Nanobody design against small ribosomal subunit protein bS16

The target was small ribosomal subunit protein bS16 from Chitinophagaceae: MPVKIRLQRHGSKKRPFYFIVVADARSPRDGKFIQKLGTYNPLTVPATIQLDRQKALDWLHKGAQPTDTVRRILSYKGVLYLKHLLRGVKLGLFDEATAMEKFQKWHAEHEVQVKKRQETNARERRPRRGGAGAPPVRPRRGE

The starting nanobody was: DVQLQASGGGSVQAGGSLRLSCVASQNVSSFLSIGWYRQVPGSQRERVALIFRGETFYAGSVEGRFTISRDNAKNSIYLQMNNLKPEDSAVYYCRAFYNGFYWGQGTQVTVSS

Predicted structure:
């Protein structure tokens, strides 16, 4: 099924802002979409991401294909890890309660790292781009 | 930010029942997980009941006696507690995960012999 999860560009030419959307692969990048999953503001450090993890996970289970850029966003927000945990549940390795405990541990550690990045950025002005924190910004054509 | 308001605690004799409620400021159908936790002074909070992706899970000490549920129309999460025992006495908290973890304020449950 040619359904993609991709970024839809909004904002101005020098100040991009993105919707994270589910769309038919043949639709124009900035055209019609099936569902909005969230937003991505790459201009903050770390980037600001609002994402409905449940809807994103449901679409992944239906076979929607994230672009490389969206895949990195899904990884950063823990959706891909949660998908991995749920596969473990399906395979009988542990139950869903255990999967949630593992996700909670990951999330707690993740939030510590996000807070450290925010505090460093506030004290030292913006660090060099591309070394840590939020995923790279640019959706690539043809993905 | 998500806000959670817990209520429904109180005093009851052993064998009795209580129903806890937790009202959310956002649509509870969008939460990845929703649970009830309890804490006795001097101990860590322990998970009592969990809804995770539509499946329910219970601590062994409450299984068969407690039921977690949700009402999406009322943005509410419930814990029905039956056949209460003195060891169920604790402060009960609801917790949800949406874009982070959020806790409600505690509601005291006291079960007397």
């Amino acid at each position: 099924m040619p359904v993609k999860i991709r970024l839809q560009r909004h904002g101005s030419k020098k100040r991009p802002f993105y919707f994270i959307v589910v769309a038919d692969a043949r639709s124009p990048r900035d055209g019609k979409f099936i569902q909005k999953l969230g937003t991505y503001n790459p201009l903050t450090v770390p980037a600001t991401i609002q994402l409905d993890r449940q809807k994103a996970l449901d679409w992944l289970h239906k076979g929607a294909q994230p672009t490389d850029t969206v895949r990195r966003i899904l990884s950063y927000k823990g959706v891909l890890y949660l998908k991995h945990l749920l596969r473990g549940v399906k395979l009988g390795l542990f139950d869903e309660a255990t999967a949630m405990e593992k996700f909670q541990k990951w999330h707690a550690e993740h939030e510590v790292q996000v807070k450290k990045r925010q505090e460093t950025n506030a004290r030292e002005r913006r660090p060099r781009r591309g070394g840590a924190g939020a995923p790279p910004v640019r959706p690539r054509r043809g993905e | 930010d998500v806000q959670l308001q817990a209520s429904g605690g109180g005093s009851v004799q052993a064998g009795g029942s209580l129903r806890l409620s937790c009202v959310a400021s956002q649509n509870v159908s969008s939460f990845l997980s929703i649970g009830w936790y309890r804490q006795v002074p001097g101990s860590q909070r322990e998970r009592v009941a969990l809804i995770f992706r539509g499946e329910t899970f219970y601590a062994g000490s409450v299984e068969g006696r407690f039921t977690i549920s949700r009402d999406n129309a009322k943005n509410s999460i419930y814990l029905q507690m039956n056949n209460l025992k003195p060891e169920d006495s604790a402060v009960y908290y609801c917790r949800a995960f949406y874009n982070g973890f959020y806790w409600g304020q505690g509601t005291q449950v006291t079960v007397s012999s």

All structures and changes in binding described here were computed, not measured.

Trial 1 made the replacement R53T in the binder's CDR2 (numbered sequentially along the chain) and was predicted to be advantageous. The starting design could not be placed reliably on the target, whereas the new threonine lay against target L57 and formed a backbone hydrogen bond to target H61. A long, charged arginine may have been hard to accommodate beside that leucine. This variant became the reference.

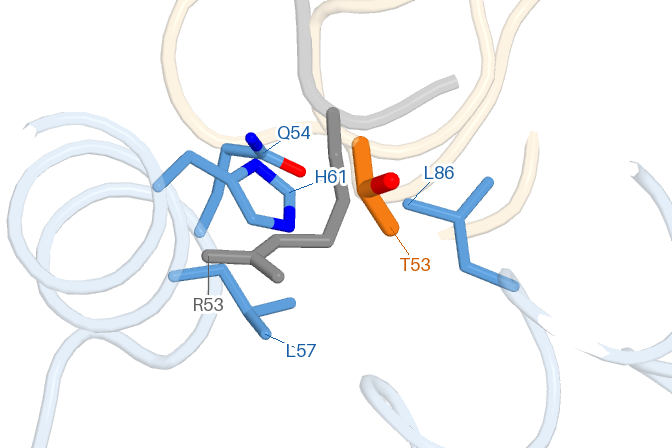
R53T near target Q54, L57, H61 and L86, with the old binder laid onto the new pose, the old side chain gray, the new one orange and target residues blue. Throughout, dashed lines are the polar contacts of just the one model drawn; the description keeps to bonds found in a majority of the models.

Trial 2, G54D in CDR2, ranked lower than the reference. The glycine had only grazed target Q54 and D58, and with aspartate there the binding mode became uncertain. Repulsion between the new carboxylate and target D58 was a plausible cause.

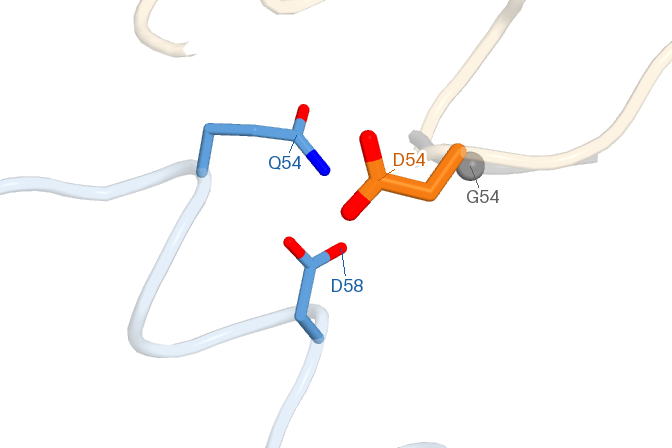
G54D laid onto the earlier pose, beside target Q54 and D58.

In trial 3, F52Y in CDR2 was disfavored by the calculation. The phenylalanine had rested on a largely nonpolar helical surface formed by target L86, V89, E96, A99 and M100. Tyrosine kept these contacts except A99, and its hydroxyl gained no hydrogen bond to the target. Burying an unpaired polar group is costly, which may explain the preference for phenylalanine.

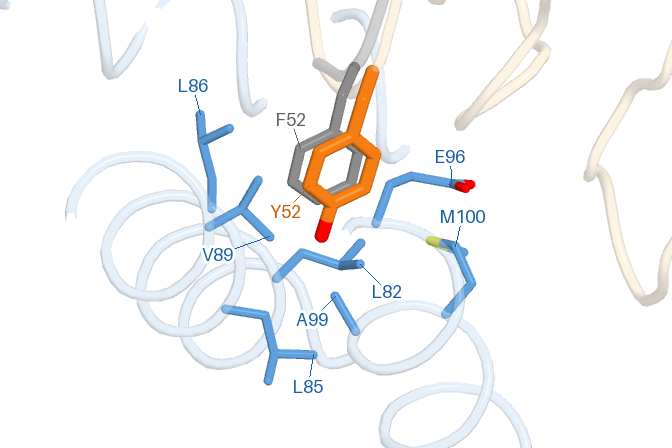
F52Y among target L86, V89, E96, A99 and M100.

Trial 4 introduced T53N, and predicted affinity was lower. Asparagine gave up the threonine's contacts with target L57 and H61 and met target L86 as the binder shifted. Binder R47 gained a salt bridge to target E101, but binder E55 lost its own to target K90. The polar amide probably suited the leucine surface less well than threonine, which has a methyl group to offer.

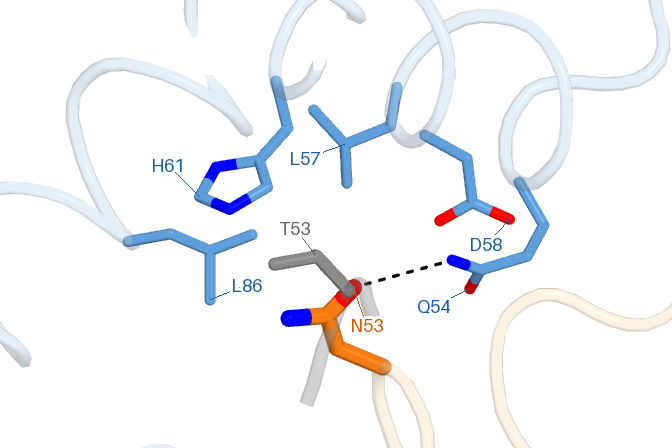
T53N with target L57, H61 and L86.

Trial 5, G54T, was predicted to be beneficial. Where glycine had scarcely reached the target, threonine sat against target L57 and D58 and hydrogen-bonded to H61. Backbone hydrogen bonds also appeared from binder F31 to target Q54 and from binder N99 to target Q104, although binder F97 lost touch with target F103. A small, neutral side chain seemed to fill this space without the charge that aspartate had brought. The reference now carried R53T/G54T.

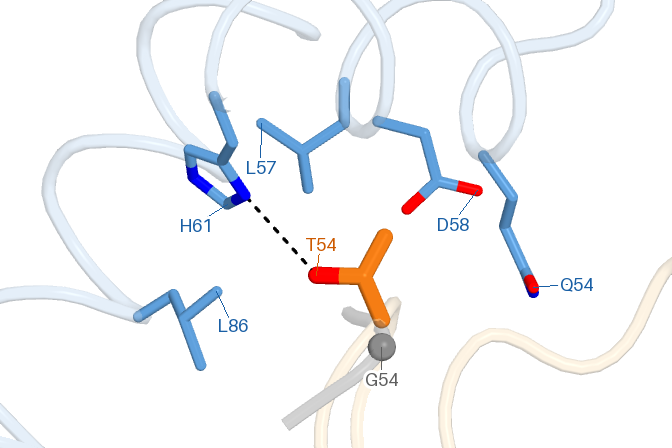
G54T with target L57, D58 and H61.

Trial 6 combined T53Y/T54Y and was predicted to be severely damaging. Both threonines had touched target L57, and binder T54 had also engaged target D58 and H61. With the tyrosines, no dependable arrangement of the complex emerged. Adjacent aromatic rings may have been too bulky for a loop so close to the helix, though neither replacement was tested alone.

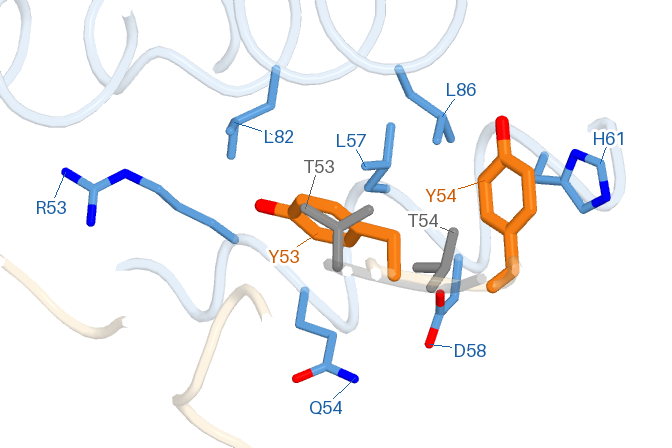
T53Y/T54Y with target Q54, L57, D58 and H61.

In trial 7, L32Y/T53L was favored by the calculation. In CDR1, Y32 kept the old leucine's contacts with target L82, M100 and F103 and added Q54. In CDR2, L53 reached target L82 and L86 as well as the L57 that threonine had touched. Binder S30 gained a backbone hydrogen bond to target Q54, binder T54 traded its hydrogen bond to target H61 for packing, and binder F101 left target M100. Fuller coverage of the target's leucines was a reasonable explanation, but the gain could not be assigned to either replacement. Both were carried forward, together with T54, in the new reference.

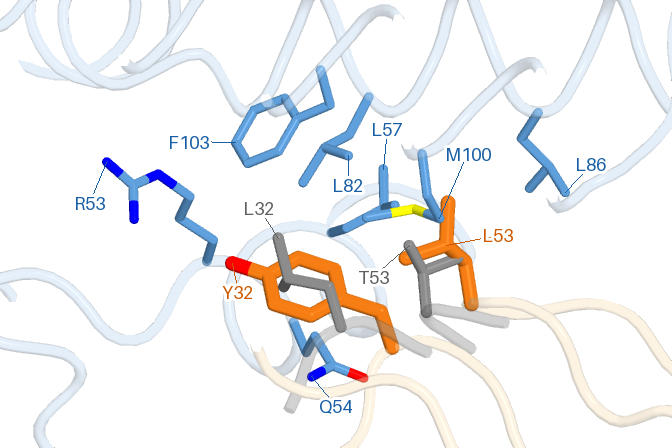
L32Y/T53L with target Q54, L57, L82, L86, M100 and F103.

Predicted affinity fell in trial 8, which tested F52I. Isoleucine retained target L86 and M100 and picked up L82, but no longer reached V89, E96 or A99. The binder moved, with its Y32 leaving target Q54 and M100 for a hydrogen bond to target R53. Hydrophobic character alone appeared insufficient at binder position 52, where the flat phenyl ring spanned a surface that the shorter, branched chain did not.

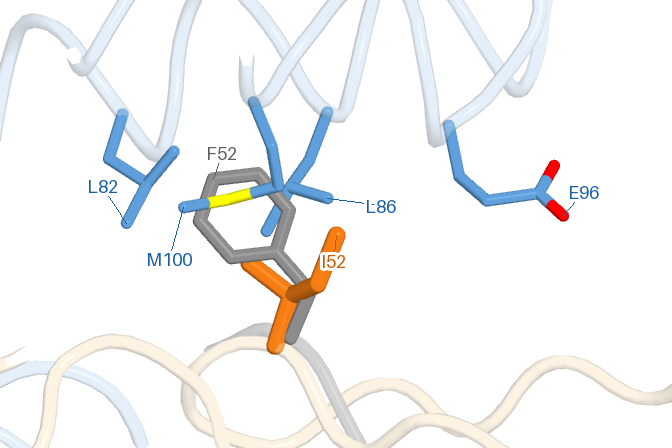
F52I near target L82, L86, E96 and M100, with the old binder laid onto the new pose.

Trial 9, R95V in CDR3, was predicted to be strongly deleterious. The arginine had formed a salt bridge with target E96, and the valine variant had no well-defined placement on the target. Valine has neither the reach nor the charge to take over that role. Because several nonpolar binder residues surrounded this glutamate, a positive partner for it may have been especially valuable.

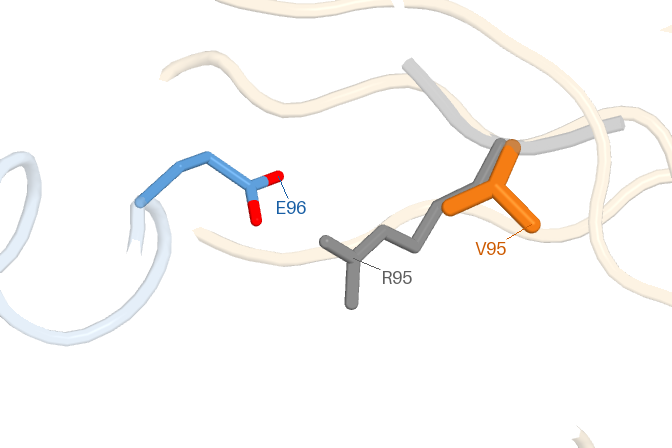
R95V laid onto the earlier pose, beside target E96.

Trial 10 made S33T in CDR1, which ranked below the reference. Serine had both touched target E96 and hydrogen-bonded to it, while threonine kept only the touch. Binder Y37 gained a hydrogen bond to the same glutamate, and binder F101 lost contact with it. The added methyl group may have turned the hydroxyl away in a tight space, a loss that the new bond apparently did not repay.

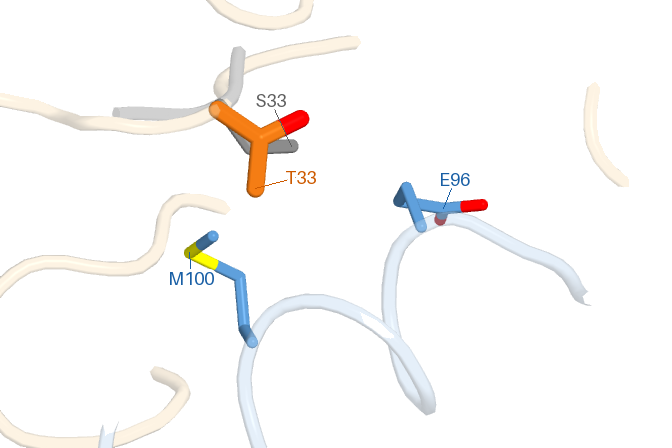
S33T with target E96 and M100.

The calculation strongly disfavored F52I/T56I in trial 11. Binder I52 again contacted only target L82, L86 and M100, and the binder again shifted, this time losing the hold of its S33 on target E96. Position 56 in CDR2 made no persistent target contact as either threonine or isoleucine. Its own contacts therefore did not explain why the pair fared worse than F52I alone.

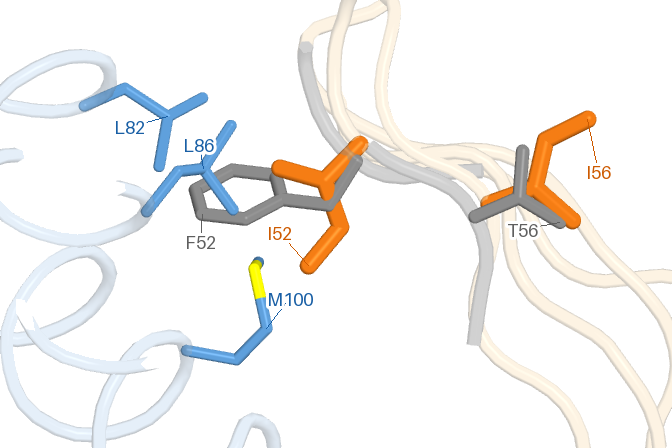
F52I/T56I near target L82, L86 and M100, with the old binder laid onto the new pose.

Trial 12, F52I/G100S, ranked far lower than the reference. Isoleucine showed the same reduced footprint, and in CDR3 the glycine's faint contact with target Q104 gave way to a serine with no lasting partner. In the shifted complex, binder S30, F31 and Y32 all lost target Q54, and Y32 turned to target R53 and the backbone of target K77. Glycine may have allowed a loop shape that serine resisted, but G100S was never tested separately.

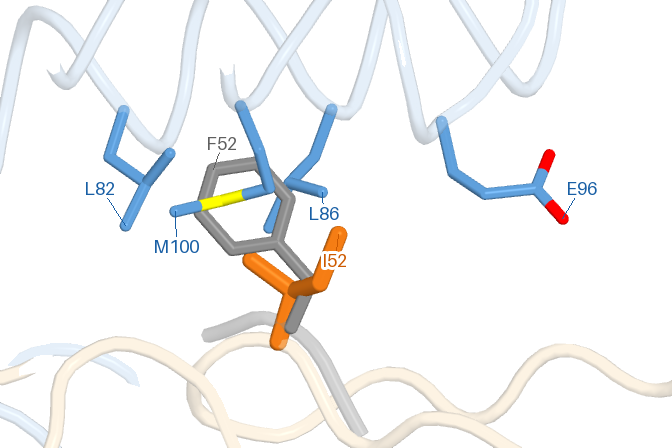
F52I near target L82, L86, E96 and M100, with the old binder superposed on the new pose.

In trial 13, Y32N/F52Y was predicted to be highly damaging. The two original rings had together covered much of the target's nonpolar patch, including L82, L86, V89, M100 and F103, and the variant could not be positioned with confidence. F52Y had already been disfavored in an earlier background. A short, polar asparagine at binder position 32 probably compounded the problem by removing aromatic packing.

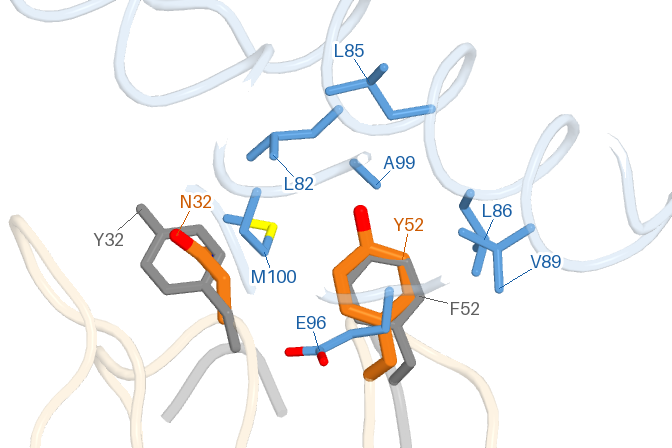
Y32N/F52Y with target L82, L86, V89 and M100.

Trial 14, Y98K in CDR3, was predicted to be neutral. Neither tyrosine nor lysine engaged the target consistently, which likely explained why so large a chemical change mattered so little. The reference kept Y98.

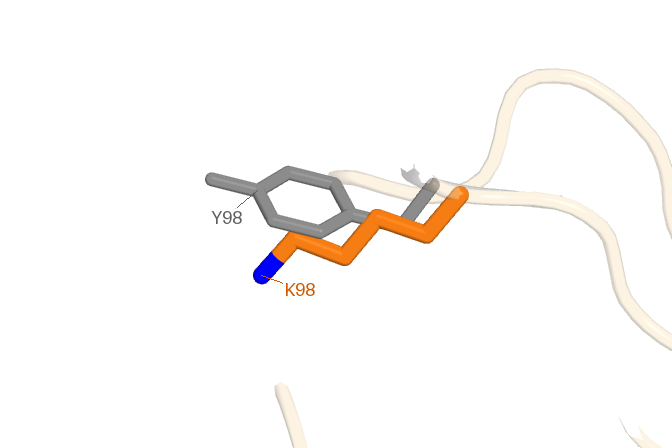
Y98K, with no target residue close enough to be drawn.

Trial 15 paired L53F/F97Y, and predicted affinity was much lower. At binder position 53, phenylalanine kept target L57 and L82 but exchanged L86 for Q54. In CDR3, Y97 met target M100 and Q104 just as F97 had. Binder S30, F31 and Y32 all lost their contacts with target Q54, while binder Y37 gained a hydrogen bond to target E96. The larger ring at position 53 may have crowded CDR1 away from target Q54, although a cost from the new hydroxyl at position 97 could not be excluded.

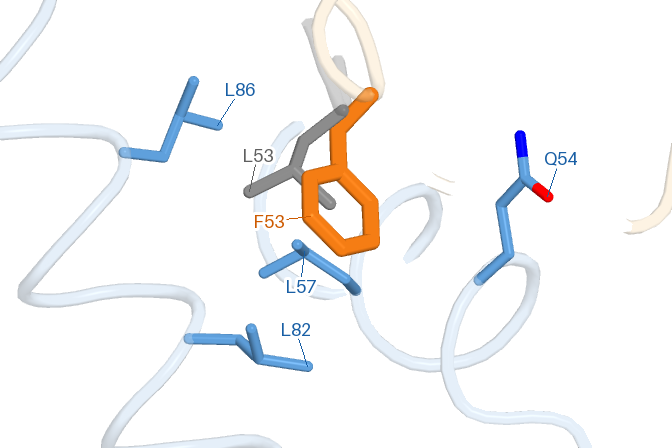
L53F with target Q54, L57, L82 and L86.

The best design overall was the reference from trial 7, which carried L32Y/R53L/G54T relative to the start. It ranked far higher than the starting nanobody, and its interface was predicted with moderate confidence.

Its sequence was: DVQLQASGGGSVQAGGSLRLSCVASQNVSSFYSIGWYRQVPGSQRERVALIFLTETFYAGSVEGRFTISRDNAKNSIYLQMNNLKPEDSAVYYCRAFYNGFYWGQGTQVTVSS

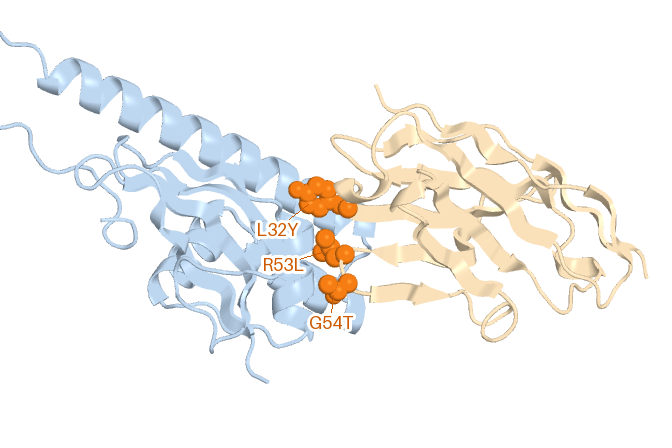
The whole final complex, with the target pale blue, the binder pale orange and the side chains that differ from the start as orange spheres.

Taken together, the predictions favored a binder that covered the target's nonpolar helical surface with closely fitted side chains. Binder position 52 did best as phenylalanine, spanning target L86, V89, A99 and M100. Tyrosine at 32 and leucine at 53 were favored as a pair over target L57, L82, L86, M100 and F103, and a small, neutral threonine at 54 suited the edge beside target L57 and H61. Target E96 was best served by the charge of binder R95 and the small hydroxyl side chain of binder S33. The best model also held backbone hydrogen bonds from CDR1 to target Q54 and a salt bridge from binder E55 to target K90, though these were not tested directly.

On the binder, the predictions argued against tyrosine or isoleucine at 52, arginine or asparagine at 53, aspartate at 54, threonine at 33 and valine in place of R95. Aromatic rings at 53 or 54 and asparagine at 32 also looked unpromising, but only on the evidence of combined replacements.